Engineer: This site on isopentenyl phosphate kinase, from a Methanocorpusculaceae archaeon, poses an awkward problem. Glycine-rich loops offer exposed backbone but few side chains to grip, acidic and basic residues sit close together, and greasy patches are small. A binder has to match charges locally and fill shallow space without clashing. The binder here is a nanobody, and both chains are numbered sequentially from their first residue.

Target sequence: MSELVIIKLGGSIVTKKSEDGVVDSAKITLLAEQIAPFAGKFPLIIVHGAGSCGHPEAKAYDIPGGVTKENAAGIYVTHTAVSTLNRSVVASLRKAGMEAVSLHPFGCCLAENGRLVSAGVSQIKEMLALGIIPVLHGDVVMDTKRGACIISGDQIVPYLAVKLGAERVGIATDVGGVLENGEIVSEINRKNVGEIDLGGSSSTDITGGMRGKINELLLLADEGVDSHIFAANRVGDFLAGHNYGGTLVKK

Starting nanobody: QVQLQESGGGLVQAGGSLRLSCAASGSLDDDTYMGWYRQAPGKLRELVAAISGDGRTKYADSVKGRFTISRDNAKNTVYLQMNSLKAEDTAVYYCNATVWDDGDWYQYWGQGTQVTVSS

Predicted complex (target, then binder):
């Protein structure tokens, strides 16, 4: 255990909203510059979302519906799209002076019915011991039941946080935190999560990424790891241990 | 959180039919894949049928020609019509939603409904 920190860079941050599949190099560069002063101060893992990369490819081959020999070609196409994004992210991190190295979930993870069952934890430990910053991402992974599935960064982060004993988890998003009626909710826990109006309909919804993120982070909080959700331009404040203006998710 | 509620399971004679329903909370959109999986005692969960947001379907070989998946987006419901049922179709049937949102795919599961086919 150490002072391991895991940062998730939301997919909507690393790709441009207005142009499908287009890397947002300016935002990635700004994030990299804020993270770089902390490289070498504690072990660090970066996980980013796929953004708009890989979505059209996965849909074109119906990857989300399950994979057989009939649509297996979609694995290469989808993985290639998200790997290209990952290469751009890693390049920006390295330009900022970090020893960042890609670690593609396709090559090191296995899932069952869309949930991770293994994730290259021993390899990550060796990378961290050398001061390498592993950079993972949302990816297609092989799945013992579905042939293959897509695993989001929002699932990867809590999985690694538990398996590696993360000290802190930070979620950089394009908003300032979890919003209720336009105001940032400062803390979410099992006692109050049912009372928070995220703008969805009543008790059971298919909802946006924030509700899904909250559910995964509450599961992580059950394991004793706090999570912090904040605007991407506050990642430096989070790493420094300063007020980041966002949402704390805890037990 | 997405919640899915299955219904329509039960006991049926071999050769009979059942129709399973899965009601989703909230709206199903073009980027939502719905599916049915099943798990027999002592076996692993397996895909039965899937349907894309625009109606493209996929079936396990063991059910092709007997089962039909369909969706009604106005009712936020997906159906599995199960005909010519066999004893080997006995299982708990689970609804799955795979939802694209904010740059990622999320998966949600229902609680399951038991289907028992007597010989």
């Amino acid at each position: 255990m150490s002072e391991l920190v895991i940062i998730k860079l939301g997919g909507s941050i690393v790709t441009k909203k207005s142009e499908d599949g287009v890397v947002d190099s300016a935002k990635i560069t700004l994030l990299a510059e804020q993270i770089a002063p902390f490289a070498g101060k504690f072990p660090l893992i970066i996980v980013h979302g796929a953004g708009s990369c890989g979505h059209p490819e996965a849909k074109a081959y119906d990857i989300p519906g399950g994979v057989t020999k009939e649509n297996a070609a979609g694995i290469y196409v989808t993985h290639t799209a998200v790997s290209t994004l990952n290469r751009s992210v890693v390049a920006s991190l390295r330009k900022a002076g970090m020893e960042a190295v890609s670690l593609h979930p396709f090559g090191c993870c296995l899932a069952e019915n869309g949930r991770l069952v293994s994730a290259g934890v021993s390899q990550i430990k060796e990378m961290l011991a050398l001061g390498i910053i592993p950079v993972l991402h949302g990816d297609v992974v092989m799945d013992t039941k579905r042939g293959a599935c897509i695993i989001s960064g929002d699932q990867i982060v809590p999985y690694l946080a538990v398996k590696l004993g993360a000290e802190r988890v930070g979620i950089a998003t394009d908003v300032g935190g979890v919003l209720e009626n336009g105001e940032i909710v400062s803390e979410i826990n099992r006692k109050n999560v049912g009372e928070i109006d995220l703008g969805g309909s009543s008790s059971t919804d298919i909802t946006g990424g924030m509700r899904g993120k909250i559910n995964e982070l509450l599961l992580l909080a059950d394991e004793g790891v706090d999570s912090h959700i904040f605007a991407a331009n506050r990642v430096g404040d989070f790493l420094a241990g300063h007020n980041y203006g966002g949402t704390l998710v805890k037990k | 959180q997405v919640q899915l509620q299955e219904s329509g399971g039960g006991l049926v004679q071999a050769g009979g039919s059942l129709r399973l329903s899965c009601a989703a909370s909230g709206s199903l959109d073009d980027d939502t894949y719905m599916g049915w999986y099943r798990q027999a005692p002592g076996k692993l969960r397996e895909l039965v049928a899937a349907i894309s947001g625009d109606g493209r379907t996929k079936y396990a070989d063991s059910v092709k020609g007997r089962f039909t998946i369909s969706r009604d987006n106005a009712k936020n419901t997906v159906y599995l019509q199960m005909n010519s049922l066999k004893a080997e179709d006995t299982a708990v049937y689970y609804c799955n939603a795979t939802v694209w949102d904010d740059g990622d795919w999320y998966q949600y599961w229902g609680q399951g409904t038991q289907v028992t086919v007597s010989s």

Analyst: Everything we discuss, structures and outcomes alike, is a structure model's prediction, and no experiment has tested it. The starting design is the first baseline. Its CDR1 and CDR2 face the target's helix around His55, Lys59 and Asp62, while CDR3 reaches into the glycine loops.

Engineer: Take Asp104Glu/Gln107Asp first, both in CDR3. What do the old residues do?

Analyst: Asp104 forms a salt bridge with target Lys8 and packs against Ser152, though it sits near the like-charged Asp154. Gln107 hydrogen-bonds to target Arg146. With both mutations, computed binding goes up, so this variant becomes the baseline. Glu104 keeps the Lys8 salt bridge and adds a hydrogen bond to the backbone of Gly153, while Asp107 forms a salt bridge with Arg146. A likely reason is better use of the target's basic residues, but the two mutations aren't separated.

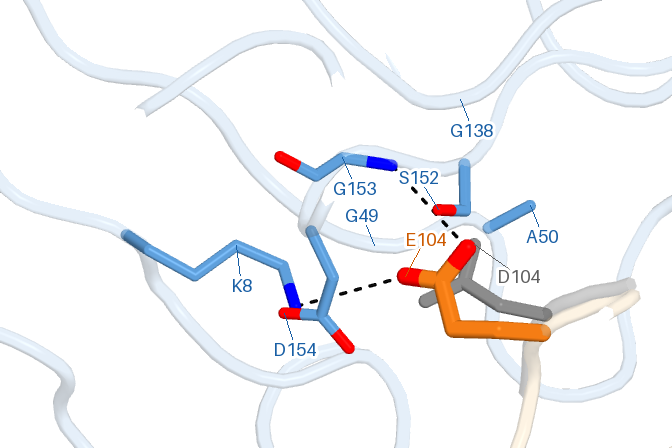
Close-up of Asp104Glu, with the old side chain gray, the new one orange, and target residues including Lys8, Ser152, Gly153 and Asp154 blue. Only one of the repeated predictions is pictured each time, with dashes for its possible hydrogen bonds; the text follows the consensus of the predictions, so the two can differ.

Engineer: Next is Lys58Arg/Thr98Asn/Trp100Ser, one mutation in CDR2 and two in CDR3.

Analyst: In the baseline, Lys58 hydrogen-bonds to target Asn71 and to the backbone of Gly66, Thr98 packs against Pro64, and Trp100 covers Gly51, Ser52 and His55. The variant is expected to be a weaker binder, and the baseline stands. Arg58 keeps only the Gly66 bond, Asn98 still meets Pro64, and Ser100 hydrogen-bonds to His55. Serine is probably too small to replace tryptophan's broad surface, although the other two mutations may contribute.

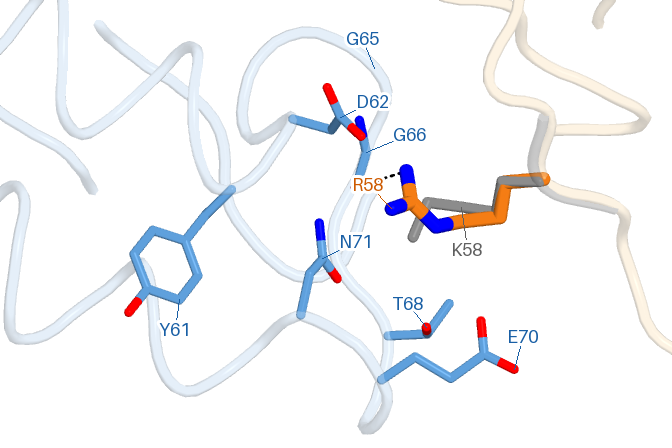
Close-up of Lys58Arg, with target residues including Gly66, Thr68 and Asn71.

Engineer: What about Tyr33Arg/Asp101Glu?

Analyst: Tyr33, in CDR1, hydrogen-bonds to target Asp62 and to the backbone of Lys59, and its ring rests on Asp62 and Pro64. Asp101, in CDR3, hydrogen-bonds to the backbone of Gly208 and Gly209. Computed binding goes down sharply, leaving the baseline unchanged. The model no longer places the nanobody with confidence, so there are no new contacts to read. Arginine lacks tyrosine's combination of ring and hydroxyl, which may matter here, but this pair alone can't assign the blame.

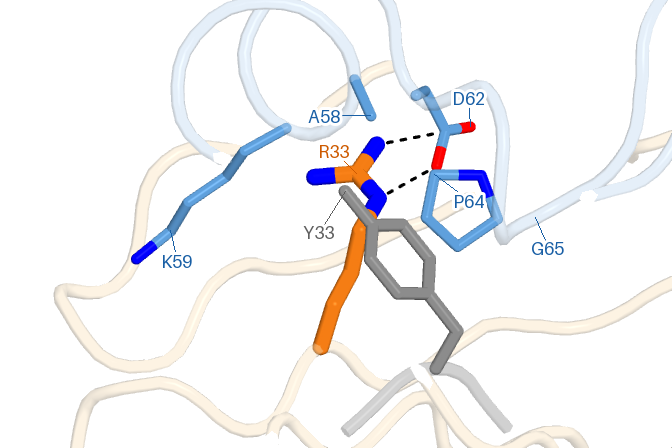
Close-up of Tyr33Arg, with target residues including Lys59, Asp62 and Pro64.

Engineer: Then Asp31Lys/Tyr33Leu, both in CDR1?

Analyst: Asp31 hydrogen-bonds to target His55 and forms a salt bridge with Lys59. Tyr33 has the contacts just described. This variant is expected to be a much weaker binder, and it isn't adopted. Again the pose is too uncertain to interpret. One plausible factor is charge: Lys31 would put a positive group where the baseline has a negative one facing Lys59. Losing Tyr33 could matter as much.

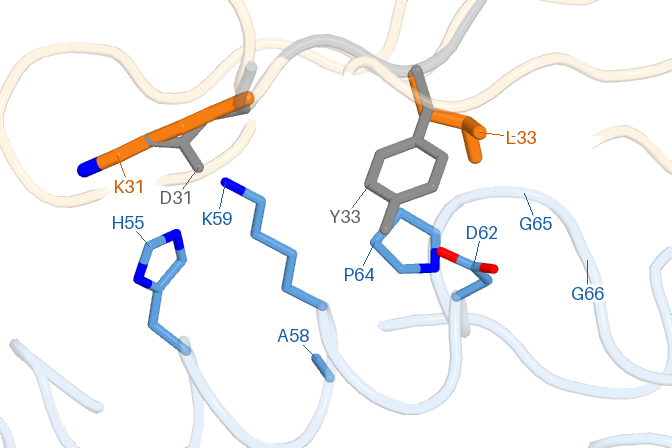
Asp31Lys and Tyr33Leu laid onto the earlier design's pose, with target residues including His55, Lys59, Asp62 and Pro64.

Engineer: Asp101Glu returns in Thr98Asn/Asp101Glu/Asp107Gln, all in CDR3.

Analyst: The old residues pack against Pro64, hydrogen-bond to the backbone of Gly208 and Gly209, and pair with Arg146, respectively. The result is a drop in computed binding, plain but not a collapse, so the baseline remains. Asn98 gains hydrogen bonds to Arg146 and to the backbone of Pro64. Glu101 packs against Thr207 and Gly208 without the old hydrogen bonds, and Gln107 keeps only a neutral hydrogen bond to Arg146. Losing Asp107's charge is a reasonable suspect, but so is the longer Glu101. Since Asp101Glu is tolerated well enough here to leave a readable pose, Tyr33Arg looks the likelier cause of the earlier collapse.

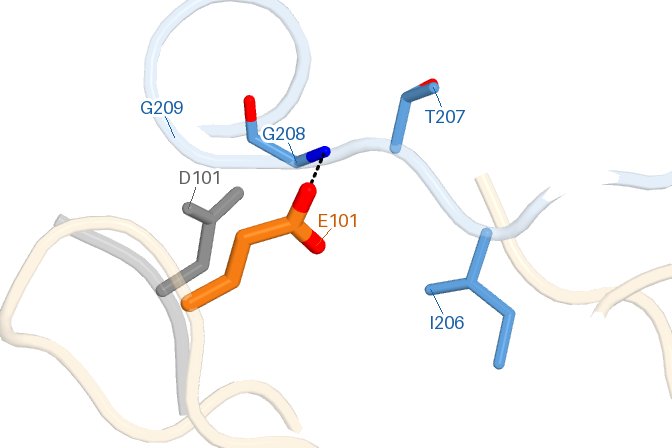
Close-up of Asp101Glu, with target residues Ile206, Thr207, Gly208 and Gly209.

Engineer: Consider Tyr33Ser/Gly103Ser/Trp105Tyr.

Analyst: Tyr33 still bonds to Asp62 and the Lys59 backbone. Gly103, in CDR3, lightly touches target Ala50 and Gly51, and Trp105, also in CDR3, packs against His55, Pro64 and Ile150. Computed binding falls a long way, and the baseline holds. No dependable contacts remain to compare. Serine keeps a hydroxyl at position 33 but loses the ring, which fits the idea that both are needed. The other two mutations keep that from being proof.

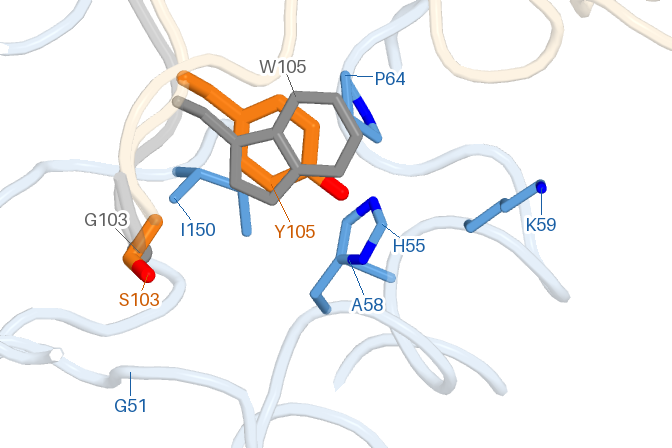
Close-up of Gly103Ser and Trp105Tyr, with target residues including Gly51, His55, Pro64 and Ile150.

Engineer: And Trp100Leu/Asp101Val, side by side in CDR3?

Analyst: Trp100 covers Gly51, Ser52 and His55, while Asp101 bonds to the glycine backbone at 208 and 209. The variant is expected to be a far weaker binder, so neither mutation is kept. Its placement is unreliable. Valine can't make Asp101's side-chain hydrogen bonds, a likely contributor, but leucine also gives up the aromatic ring at position 100.

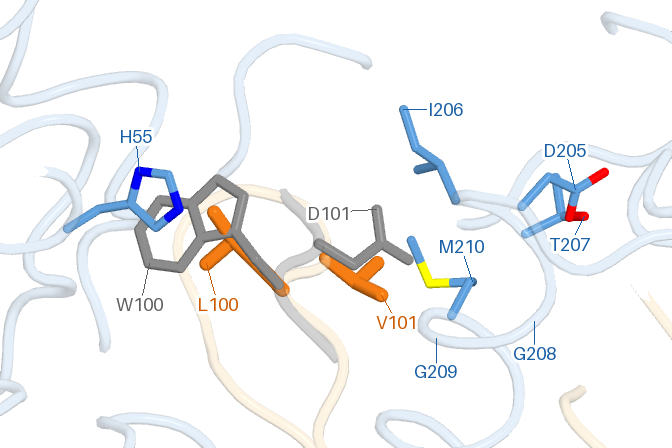
Close-up of Trp100Leu and Asp101Val, with target residues including His55, Thr207, Gly208 and Gly209.

Engineer: Asp31Thr/Tyr33Ile/Asp107Asn removes two acids and a tyrosine.

Analyst: Those acids pair with target Lys59 and Arg146, and Asp31 also bonds to His55. Tyr33 spans Lys59, Asp62 and Pro64. Here too, computed binding goes down heavily, and the baseline is retained. The model gives no trustworthy arrangement for the replacements. All three are uncharged, so two salt bridges can't form, which probably hurts, but the share of each mutation is unknown.

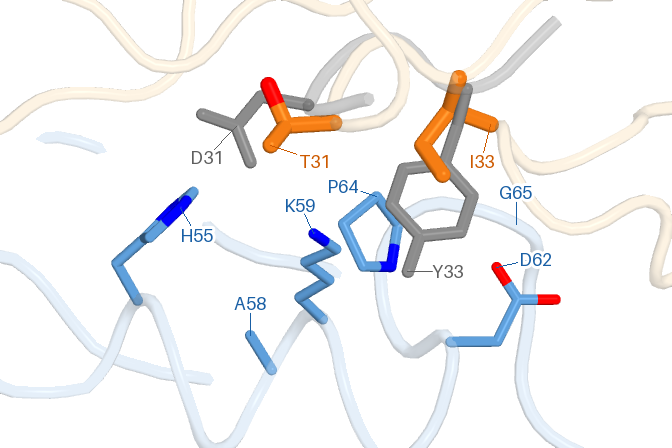
Close-up of Asp31Thr and Tyr33Ile, with target residues including His55, Lys59, Asp62 and Pro64.

Engineer: How does Asp102Thr/Tyr106Trp do, again in CDR3?

Analyst: Asp102 forms a salt bridge with target Lys213. Tyr106 hydrogen-bonds to Asp154 and packs against Gly209 and Gly212. With both replaced, the nanobody is expected to bind much more weakly, and the baseline is unchanged. The predicted pose is lost. Threonine has no charge to offer Lys213, a probable part of the problem, while the larger tryptophan may add its own.

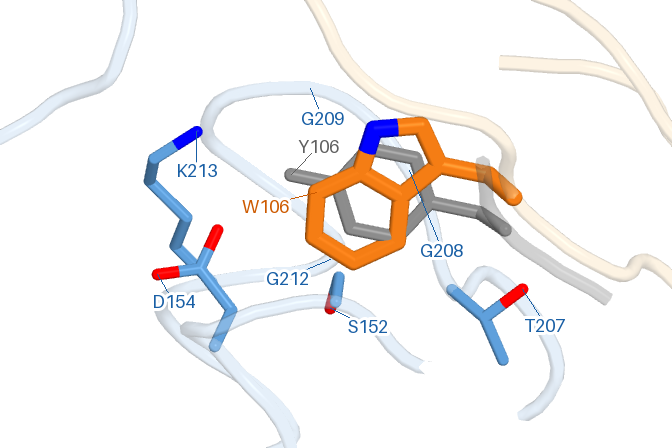
Close-up of Tyr106Trp, with target residues including Asp154, Gly209, Gly212 and Lys213.

Engineer: Now Arg56Pro/Asp102Leu/Tyr108Arg.

Analyst: Arg56, in CDR2, forms a salt bridge with target Asp62. Asp102 pairs with Lys213, and Tyr108, in CDR3, hydrogen-bonds to the backbone of Gly208. A large loss in computed binding follows, and none of the three is carried forward. The new contacts can't be read. Proline and leucine remove both charges from those salt bridges, the simplest explanation, though Tyr108Arg isn't ruled out.

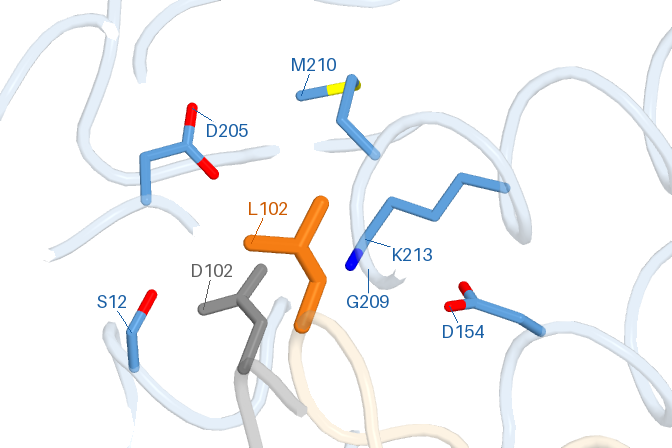
Asp102Leu laid onto the earlier design's pose, with target residues including Ser12, Asp154, Gly209 and Lys213.

Engineer: Tyr33Trp/Tyr106His at least keeps a ring at each position.

Analyst: Tyr33 bonds to Asp62 and the Lys59 backbone, and Tyr106 bonds to Asp154 while resting on Gly209 and Gly212. Even so, the variant is expected to be a much weaker binder, and the baseline stays. No confident interface survives. Neither replacement has tyrosine's hydroxyl, which may explain the loss, but the two positions can't be separated.

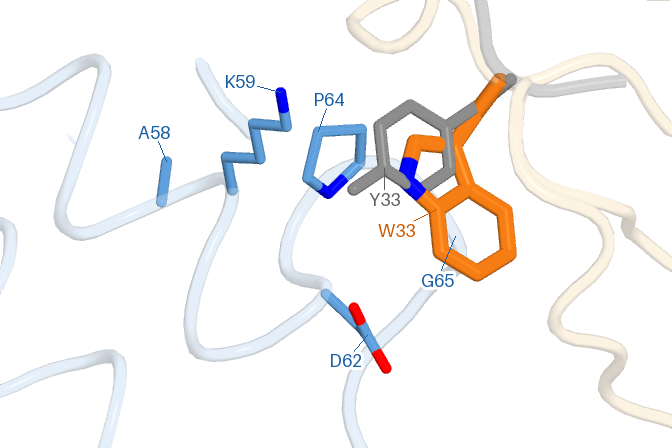
Close-up of Tyr33Trp, with target residues including Lys59, Asp62 and Pro64.

Engineer: Trp100Ser comes back with a new partner in Trp100Ser/Gly103Leu.

Analyst: Trp100 packs against Gly51, Ser52 and His55, and Gly103 makes its light contact with Ala50 and Gly51. Computed binding goes down severely, so the baseline stands. The binder's position becomes uncertain. Trp100Ser keeps a readable pose in the earlier variant, so suspicion falls on Gly103Leu, whose bulk probably doesn't fit against the loop.

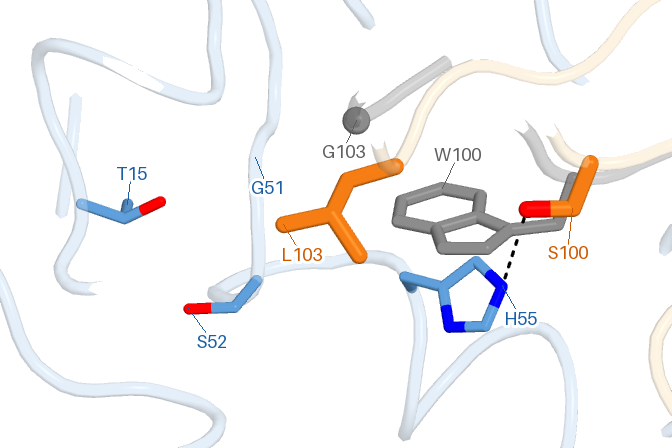
Close-up of Trp100Ser and Gly103Leu, with target residues including Gly51, Ser52 and His55.

Engineer: What of Asp54Glu/Thr98Val/Trp100Tyr?

Analyst: Asp54, in CDR2, has no steady target contact. Thr98 packs against Pro64, and Trp100 covers Gly51, Ser52 and His55. This variant is expected to be a stronger binder, and all three mutations enter the baseline. Glu54 just reaches Lys59, Val98 stays on Pro64, and Tyr100 packs against His55 while hydrogen-bonding to the backbone of Gly51. Tyrosine plausibly helps by combining a ring with a polar hydroxyl, but its share of the gain isn't isolated.

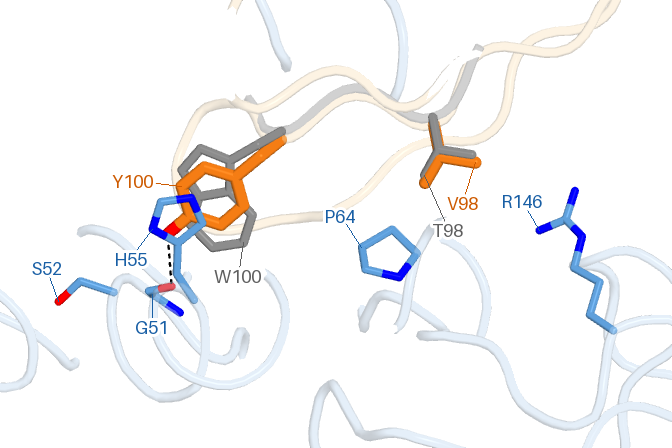
Close-up of Thr98Val and Trp100Tyr, with target residues including Gly51, His55 and Pro64.

Engineer: From that baseline, try Asp29Lys/Met34Val in CDR1.

Analyst: Neither old residue has a steady contact with the target. Computed binding goes up again, and both mutations are adopted. Lys29 lightly approaches Asp205, an opposite charge that may help, while Val34 still touches nothing on the target. Nearby, Asp31 loses its Lys59 salt bridge but packs against His55. These contacts only partly explain the gain.

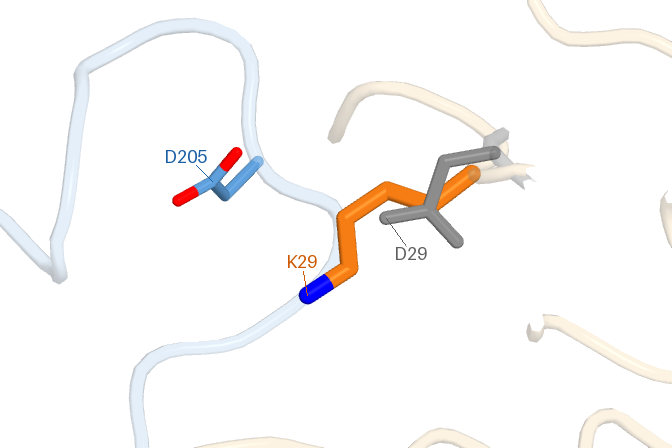
Close-up of Asp29Lys, with target residue Asp205.

Engineer: So which design finishes as the best?

Analyst: This last one. It carries Asp29Lys, Met34Val, Asp54Glu, Thr98Val, Trp100Tyr, Asp104Glu and Gln107Asp, and is expected to be a much stronger binder than the starting design.

Final nanobody: QVQLQESGGGLVQAGGSLRLSCAASGSLKDDTYVGWYRQAPGKLRELVAAISGEGRTKYADSVKGRFTISRDNAKNTVYLQMNSLKAEDTAVYYCNAVVYDDGEWYDYWGQGTQVTVSS

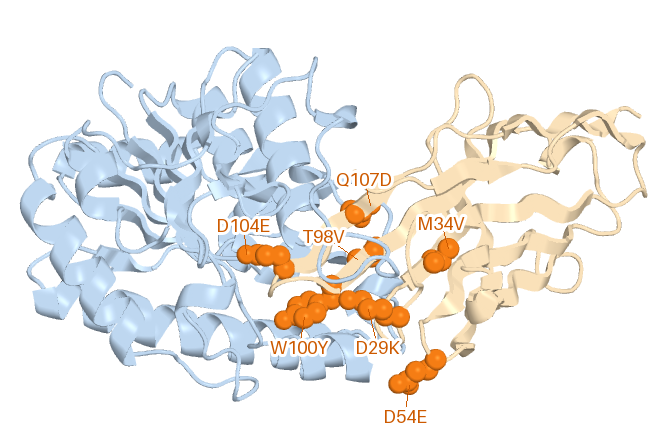
The whole final complex, with the target pale blue, the binder pale orange, and side chains that differ from the start shown as orange spheres.

Engineer: What does this target want from a binder?

Analyst: The predictions favor acids facing its basic residues: Glu104 at Lys8, Asp107 at Arg146, Asp102 at Lys213, and Asp30 and Glu54 at Lys59. Arg56 answers Asp62 with the opposite charge. Tyr33 looks central, since arginine, leucine, serine, isoleucine and tryptophan all accompany large losses, though never alone. Tyr106 also seems to need its ring and hydroxyl together. At position 100, tyrosine appears in a stronger variant, serine and leucine only in weaker ones. Trp105 fills the greasy patch of His55, Pro64 and Ile150, and Val98 adds to it at Pro64. Along the glycine loops, Asp101 suits the exposed backbone, and Gly103 is best left small. The changes to avoid are neutral swaps for paired charges, bulk at Gly103 and loss of the key tyrosines. Because most mutations are tested in groups, these are preferences to test singly, not settled rules.